# Reshaping a minibinder against sarcosine oxidase subunit gamma

The binder covers a surface of sarcosine oxidase subunit gamma from Sphingomonadales where β-strands and loops expose largely nonpolar side chains, with several lysines off to one side. All structures and binding effects described here are model predictions, and experiments might show otherwise.

Target sequence: MTDVTIEHLGRTPLHVLELWGDPKVAAKRIAKTLGHDLPKVGRAEGDLVRLSPTTWLVEGDVAALKQALGDDGALTPTGGGYERVRLSGPAWRSLLMEGALFDAESPAFGIDSVVTTPIDHIAVTLRVESENACLAYVPASHAADLLRFWQLSAGGLPQ

Starting binder: MNLMEALVEKLKKMRDEGLPEEEFAKVFKETWYPDDDDDDDDATEAEVLLQFQAFVSFFLSSN

The two are predicted to dock like this:
């Protein structure tokens, strides 16, 4: 019986949004045109995952965002540079703590919280999808190594 | 060099200069949550700590 499931979702079409100048001012201008806010630092909302004070991963169709962006930044396709992995089941937080130094059991790491951190020396962006699942965006060149690391780590989890 | 890589290099330089760890958290917060005059960036202390823990792993593991 497995307390965590590791699901390789494969490559996904992503863009990186980067804002120039004062990112708070730019983000507010874009939000006004879009009709909704961009996620705050450490958050995700819908198709937007905040990577840093100035950057987001963007899933899916970017047409509205491209129009709203204007001259405030750039949207750059990643060219298949990321793969998604879902960690699910009652032990998904424990699995993360096998390889990460941040407190994956913190209440602050709740639904739609986002962190970017090394796991097995691989920079990974993690988004809490639900109480029982976390989505990981993994550099495609390292996805096989990370999956192997997690599969081995899951075999060592306490029952 | 992206913002994350630049911050890691800045923190490494501060460590090499012998600055205390309290200064690392302060520099991180100032970089990741610049200027808090906008209510949208009112992160809790626990949220800031979470982000710092996640980030400092790059700093600790890259030596």
């Amino acid at each position: 019986m497995t307390d965590v499931t590791i699901e390789h979702l494969g490559r996904t079409p992503l863009h990186v949004l980067e804002l120039w100048g004062d990112p708070k001012v730019a983000a507010k201008r874009i939000a006004k045109t879009l009709g909704h806010d961009l996620p705050k630092v450490g958050r995700a909302e819908g198709d937007l995952v905040r990577l840093s004070p100035t950057t987001w991963l963007v899933e899916g169709d970017v047409a509205a965002l491209k129009q709203a962006l204007g001259d405030d930044g750039a949207l750059t396709p990643t060219g298949g540079g990321y793969e998604r992995v879902r960690l699910s089941g009652p032990a998904w937080r424990s699995l993360l703590m096998e390889g990460a130094l941040f407190d994956a059991e913190s209440p602050a790491f709740g639904i739609d919280s986002v962190v970017t951190t090394p796991i097995d020396h691989i920079a990974v962006t993690l988004r809490v999808e639900s109480e029982n699942a976390c989505l990981a965006y993994v550099p495609a060149s390292h996805a096989a190594d990370l999956l192997r690391f997690w599969q081995l780590s899951a075999g060592g989890l306490p029952q | 060099m992206n913002l994350m890589e630049a911050l890691v290099e800045k923190l490494k330089k501060m460590r090499d200069e012998g600055l205390p760890e309290e200064e690392f958290a302060k520099v991180f917060k100032e970089t990741w949550y610049p200027d808090d005059d906008d209510d949208d960036d009112d992160a809790t202390e626990a949220e800031v700590l979470l982000q710092f823990q996640a980030f400092v792993s790059f700093f600790l593991s890259s030596n």

The binder has 63 residues and three helices. Helix 3 lies across target Leu101 to Asp103 and Val114 to Pro118. Helices 1 and 2 meet target Pro53, while an acidic loop faces target Lys24, Lys28 and Lys40. Each mutant is built on and compared with the reference, the best design so far, which at first is the starting binder.

## Y33K/D40L

In the binder's loop, Tyr33 rests on target Val41, and Asp40 lies against target Lys40 with a backbone hydrogen bond. The mutant's predicted affinity is far lower. Neither new residue holds a steady contact, and the salt bridge from Asp38 to target Lys28 disappears. Making the loop less negative probably suits this lysine-rich surface poorly.

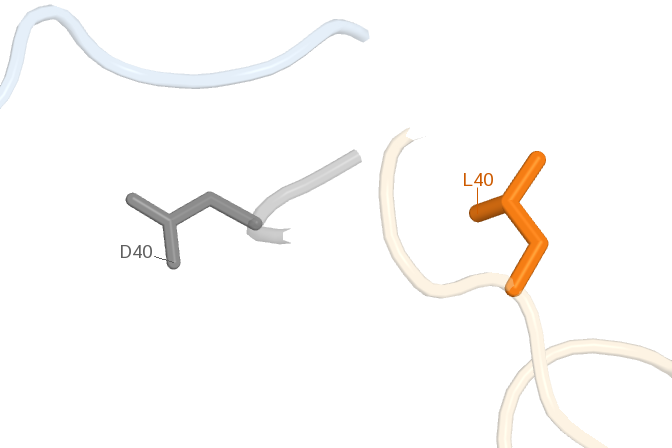
D40L, with the old binder overlaid on the new pose and no target residue near enough to draw; close-ups show old side chains in gray, new ones in orange and target residues in blue. Each close-up shows one of several predicted models, with close polar atoms joined by dashes; the discussion ignores those that don't recur across predictions.

## D36E/F58L

Binder Asp36 grazes target Lys24, while Phe58 in helix 3 covers target Thr116, Thr117, Pro118 and Ala123. The pair is predicted to weaken binding. Leu58 keeps only target Thr117 and Pro118, Glu36 stays marginal, and the loop loses its bridge to target Lys28. Either region could be responsible.

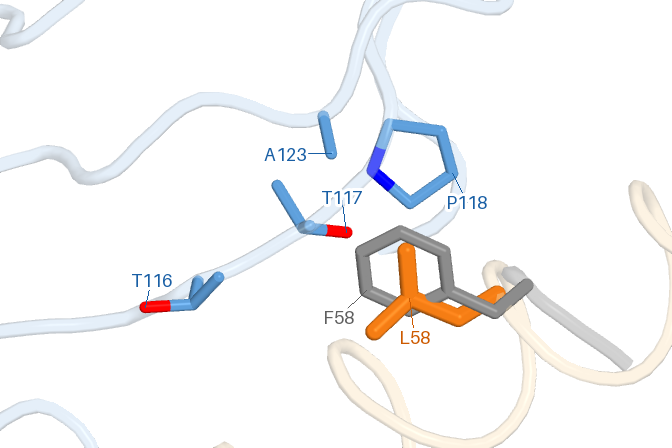
F58L beside target Thr116, Thr117, Pro118 and Ala123.

## D35E/S57A

Binder Asp35 has no steady partner, and Ser57 sits against target Leu101 and Pro118. The calculation favors this mutant, which becomes the reference. Ala57 keeps both contacts, while Glu35 only brushes target Lys24. Alanine plausibly helps by suiting both the helix and its nonpolar neighbors, though the edits are not tested separately.

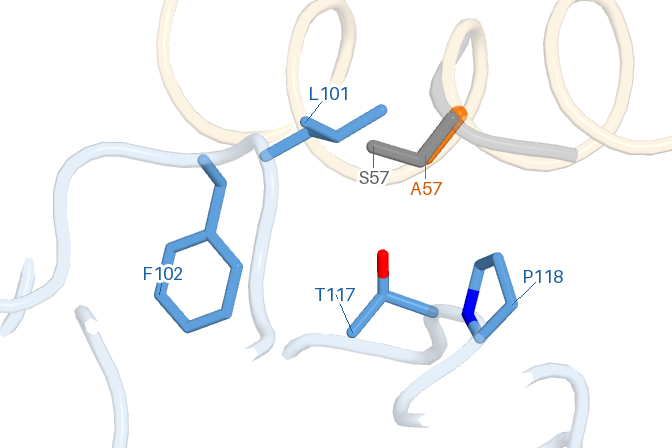
S57A among target Leu101, Phe102, Thr117 and Pro118.

## K13R/F58L

Lys13 in helix 1 makes no lasting target contact, whereas Phe58 spans target Thr116 to Pro118 and Ala123. Predicted affinity is about the same, so the reference stays. Arg13 finds no partner, and Leu58 retains target Pro118 and Ala123. Binder Leu3 moves to target Thr54 and Met4 settles on target Ser52 and Pro53, perhaps offsetting the reduced packing.

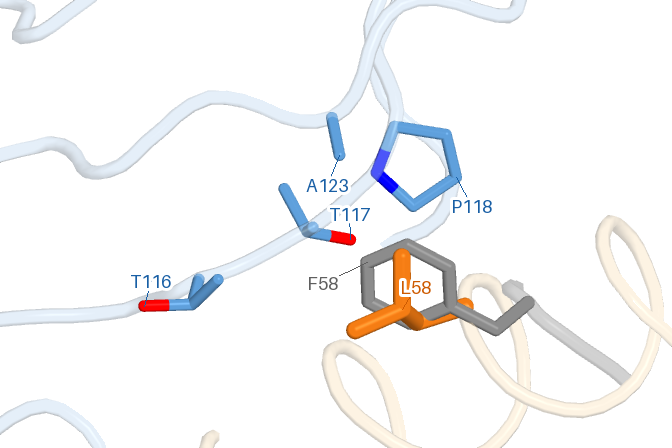
F58L next to target Thr116, Thr117, Pro118 and Ala123.

## D36E/A46E

Binder Asp36 lies near the like charge of target Asp22, and Ala46 in helix 3 skims target Ala108. The calculation is essentially indifferent, and neither edit is kept. Glu36 just reaches target Lys24 and Glu46 still skims target Ala108, so both seem too peripheral here to matter.

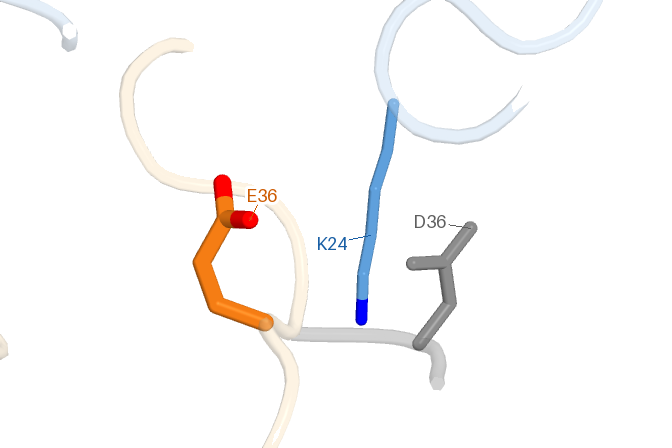
D36E near target Lys24, with the old binder overlaid on the new pose.

## F58L/F59H

Binder Phe58 covers the patch around target Pro118, but Phe59 has no steady contact. Predicted affinity is lower. Leu58 preserves the ring's partners, His59 gains none, and Ala54 loses target Phe102. The contacts explain little, although a more polar residue at 59 might disturb the binder's own packing.

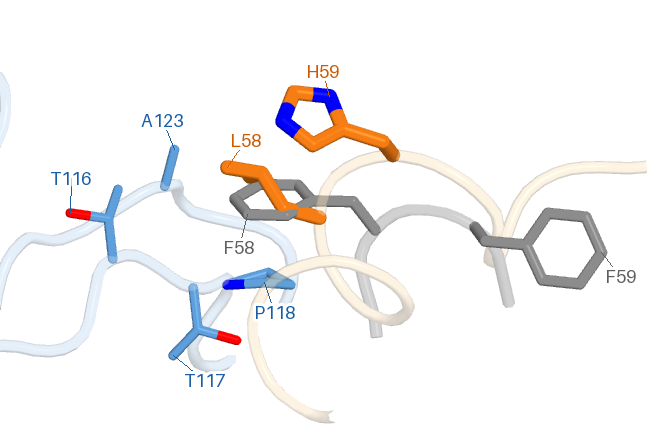
F58L/F59H with target Thr116, Thr117, Pro118 and Ala123.

## V8I/F58L

Val8 in helix 1 does not engage the target, while Phe58 lies on target Thr116 to Pro118 and Ala123. These edits are predicted to strengthen binding, and both join D35E/S57A in the new reference. Leu58 contacts target Thr116 and Pro118. Ile8 has no target partner, but binder Asn2 now hydrogen-bonds to target Glu18, Leu3 shifts to target Thr54, and Met4 meets target Ser52.

Since F58L brings no predicted gain in its earlier pairings, leucine alone is an unlikely explanation. Ile8 may help seat helix 1 from within the binder.

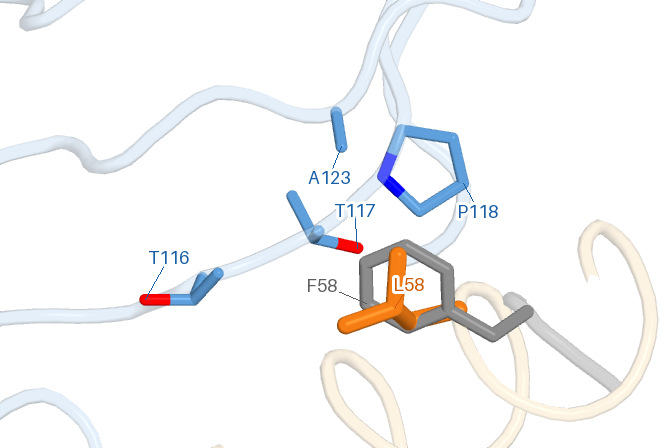
F58L facing target Thr116, Thr117, Pro118 and Ala123.

## Y33F/D36E

Binder Tyr33 rests on target Val41, and in this reference Asp36 forms a salt bridge with target Lys24. The calculation strongly disfavors the mutant. Phe33 keeps its contact, but Glu36 loses the bridge, and Asn2 and Leu3 release target Glu18 and Thr54. An extra methylene, tolerated when position 36 was peripheral, may now misplace the charge. The missing tyrosine hydroxyl could also contribute.

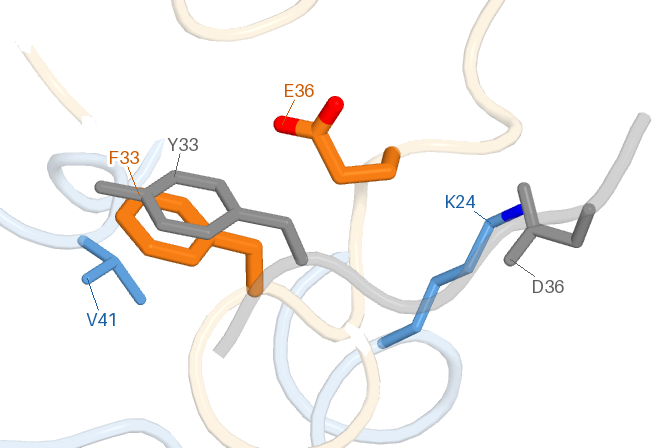
Y33F/D36E with target Lys24 and Val41.

## M4V/P34A

Binder Met4 lies across target Ser52 and Pro53, and Pro34 leans on target Lys24. Predicted affinity is much lower. Val4 scarcely reaches target Ser52, Ala34 loses contact, and Asn2 and Leu3 leave their partners. Valine probably lacks methionine's reach, while removing proline may loosen the loop.

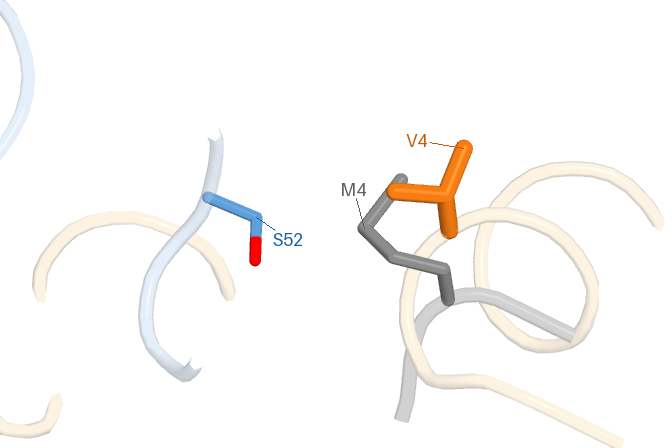
M4V near target Ser52, with the old binder overlaid on the new pose.

## L3P/Y33F

Binder Leu3 contacts target Thr54, and Tyr33 contacts target Val41. Together the edits are predicted to weaken binding sharply. Phe33 holds its place, but Pro3 only grazes target Ser52 and Thr54, while Asn2 and Met4 lose target Glu18 and Ser52. Proline's constrained backbone may reshape the start of helix 1, though Y33F could share the blame.

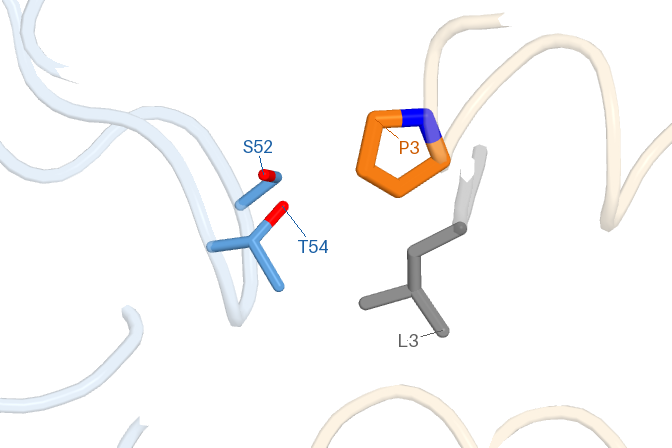
L3P near target Ser52 and Thr54, with the old binder overlaid on the new pose.

## W32V/A57Y

Trp32 in helix 2 spans target Val41, Ser52 and Pro53, while Ala57 sits on target Leu101 and Pro118. This combination is heavily disfavored by the calculation. Val32 loses target Ser52. Tyr57 keeps alanine's partners, but binder Ser61 leaves target Pro118. Valine likely cannot replace the broad indole surface, and tyrosine may displace the end of helix 3.

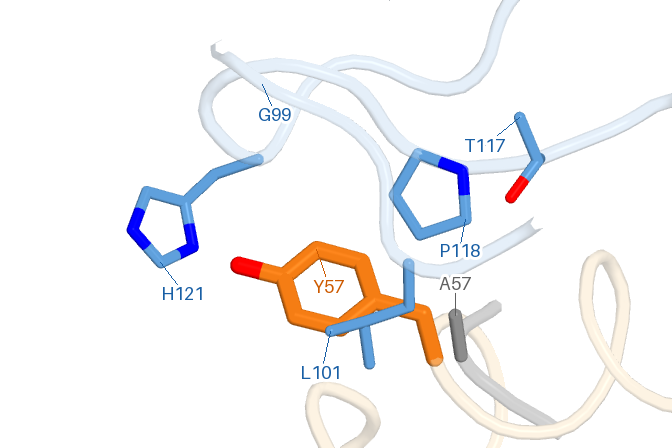
A57Y among target Gly99, Leu101, Thr117, Pro118 and His121.

## L3P/D36E

Binder Leu3 sits on target Thr54, and Asp36 pairs with target Lys24. Predicted affinity is again far lower. Pro3 retains its contact this time, but Glu36 has no partner and Ser61 loses target Pro118. The broken salt bridge is a plausible cause, with proline's share unresolved.

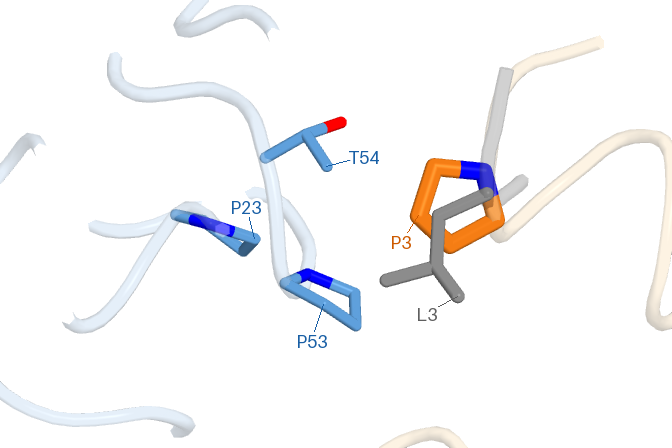
L3P beside target Pro23, Pro53 and Thr54.

## D36E/L58V

Binder Asp36 bridges to target Lys24, and Leu58 touches target Thr116 and Pro118. The model predicts much weaker binding. The bridge breaks, Val58 keeps only target Pro118, and Asn2 and Met4 disengage. Beyond the lost charge pair, valine is shorter and branches at its β-carbon, which may suit this helical site poorly.

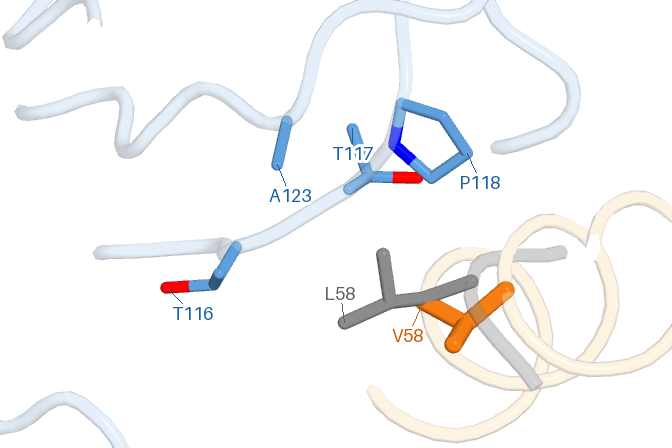
L58V beside target Thr116, Thr117, Pro118 and Ala123.

## D38K/A46E

Binder Asp38 forms a salt bridge with target Lys28, and Ala46 skims target Ala108. Predicted affinity is roughly unchanged, and the reference stands. Lys38 has no steady partner, while Glu46 remains marginal. This bridge therefore appears dispensable, perhaps because exposed charge pairs gain little over contact with water.

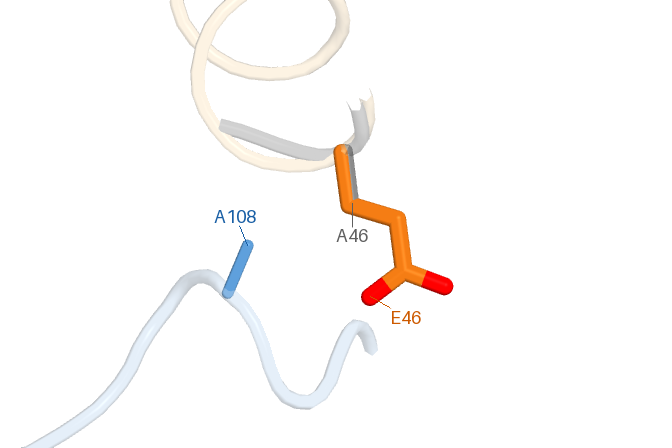
A46E near target Ala108.

## A57Y/L58F

Binder Ala57 and Leu58 share target Pro118 and also touch target Leu101 and Thr116, respectively. The calculation disfavors this pair. Tyr57 keeps its partners and Phe58 regains target Thr117 and Ala123, yet Asn2, Leu3 and Met4 lose target Glu18, Thr54 and Ser52. Broader coverage by helix 3 may come at the expense of helix 1.

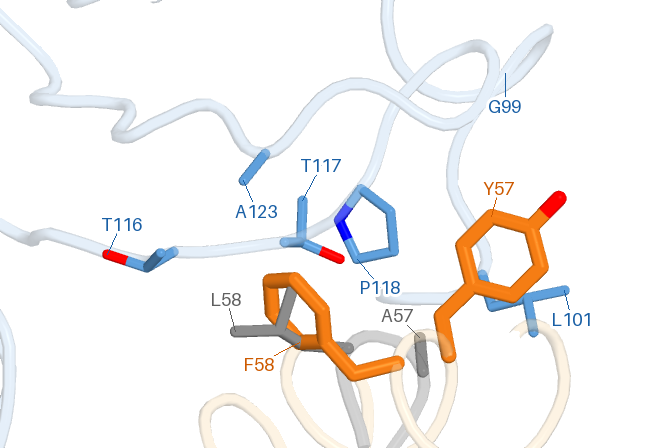
A57Y/L58F with target Gly99, Leu101, Thr116, Thr117, Pro118 and Ala123.

## A46L/L58I

Binder Ala46 just reaches target Ala108, and Leu58 rests on target Thr116 and Pro118. Predicted affinity is markedly lower. Leu46 adds no real contact, Ile58 trades target Thr116 for Thr117, and Asn2 and Met4 come away. Isoleucine matches leucine in size but is β-branched like valine, suggesting that shape matters at 58, although A46L may contribute.

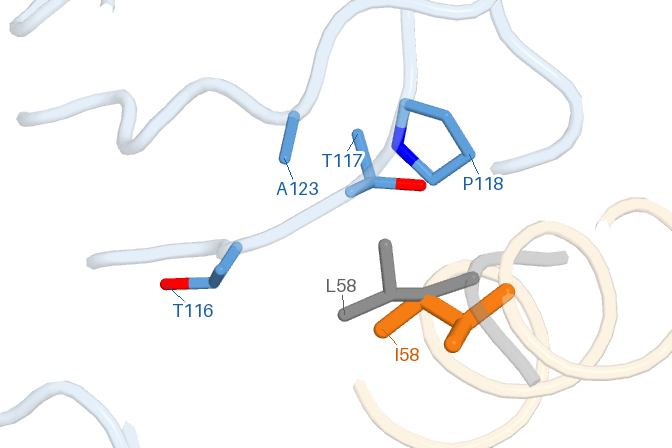
L58I against target Thr116, Thr117, Pro118 and Ala123.

## F55Y/A57E

Binder Phe55 has no steady target partner, while Ala57 touches target Leu101 and Pro118. The edits leave predicted binding about the same and are not kept. Tyr55 brushes target Thr116, and Glu57 retains alanine's contacts, possibly through its methylene groups. Binder Asp39 gains a bridge to target Lys28 as Asn2 loses target Glu18. Neither a small residue at 57 nor that hydrogen bond seems essential.

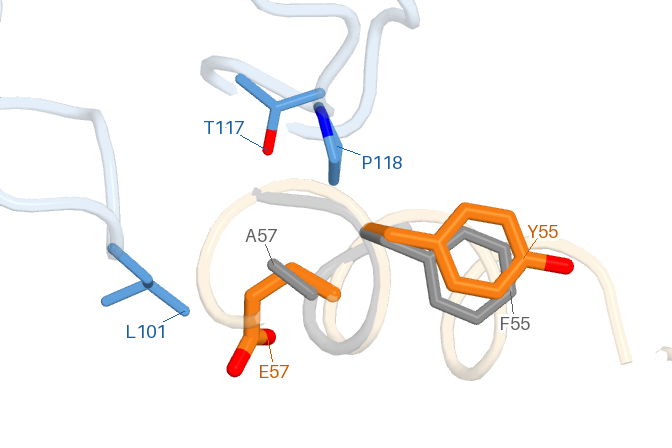
F55Y/A57E with target Leu101, Thr117 and Pro118.

## D38W/A54D

Binder Asp38 pairs with target Lys28. Ala54 sits on target Val115, with a backbone hydrogen bond to target Thr117. The mutant is predicted to weaken binding greatly. Trp38 lies against target Lys24, and Asp54 contacts target Phe102, Thr116 and Thr117, hydrogen-bonding to the last. Binder Asn2 and Met4 detach. Because D38K/A46E gives up the same bridge without predicted cost, burying a charge at 54 is the likelier cause.

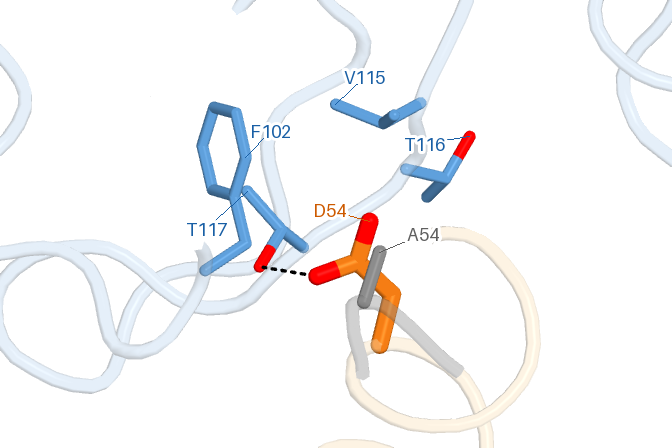
A54D among target Phe102, Val115, Thr116 and Thr117.

## D40E/F55L

Binder Asp40 lies along target Lys40 and forms a salt bridge with it, whereas Phe55 lacks a steady contact. The calculation disfavors the pair by a wide margin. Glu40 keeps the bridge but loses the packing, Leu55 grazes target Thr116, and Asn2, Leu3 and Met4 lose contacts. Since tyrosine is tolerated at 55, a ring there may support the binder's fold, though the longer acid could also matter.

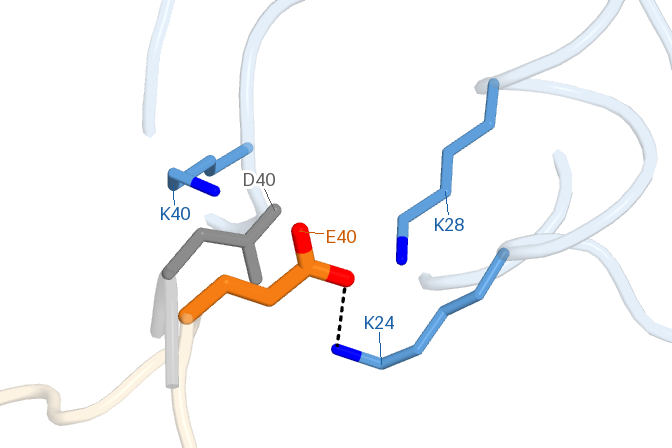
D40E with target Lys24, Lys28 and Lys40.

## The final design

The best design carries V8I/D35E/S57A/F58L. Its interface is modelled with confidence, and its predicted affinity is far higher than that of the starting binder.

Final binder: MNLMEALIEKLKKMRDEGLPEEEFAKVFKETWYPEDDDDDDDATEAEVLLQFQAFVALFLSSN

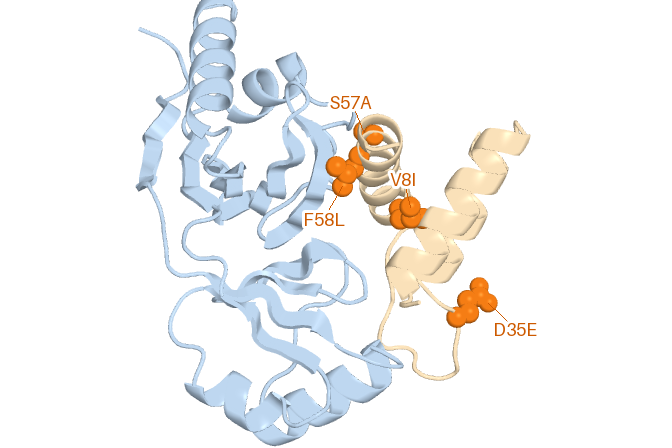
The final complex, with the target in pale blue, the binder in pale orange and side chains that differ from the start as orange spheres.

## What the target wants

The predictions favor a closely fitted helix 3. Binder Leu50 covers target Phe102, Ala108, Phe109 and Val115, while Gln51 and Gln53 hydrogen-bond to the backbone of target Val114 and Asp103. These three remain unedited, so their alternatives are unknown. The calculation favors a small, uncharged residue at 54, alanine or glutamate over tyrosine at 57, and leucine at 58 in the company of Ile8.

Around target Val41 and Ser52 to Thr54, the favored binder residues are Leu3, Met4, Trp32 and Tyr33, which offer long or broad nonpolar surfaces. The loop does best with Pro34 and with aspartates at 36 and 40 facing target Lys24 and Lys40, whereas position 38 appears more permissive.

The predictions argue against proline at 3, shortening 4 or 32, a charge at 54, β-branching at 58, and replacing the ring at 55 with leucine. Because every mutant pairs two edits, these preferences remain inferences.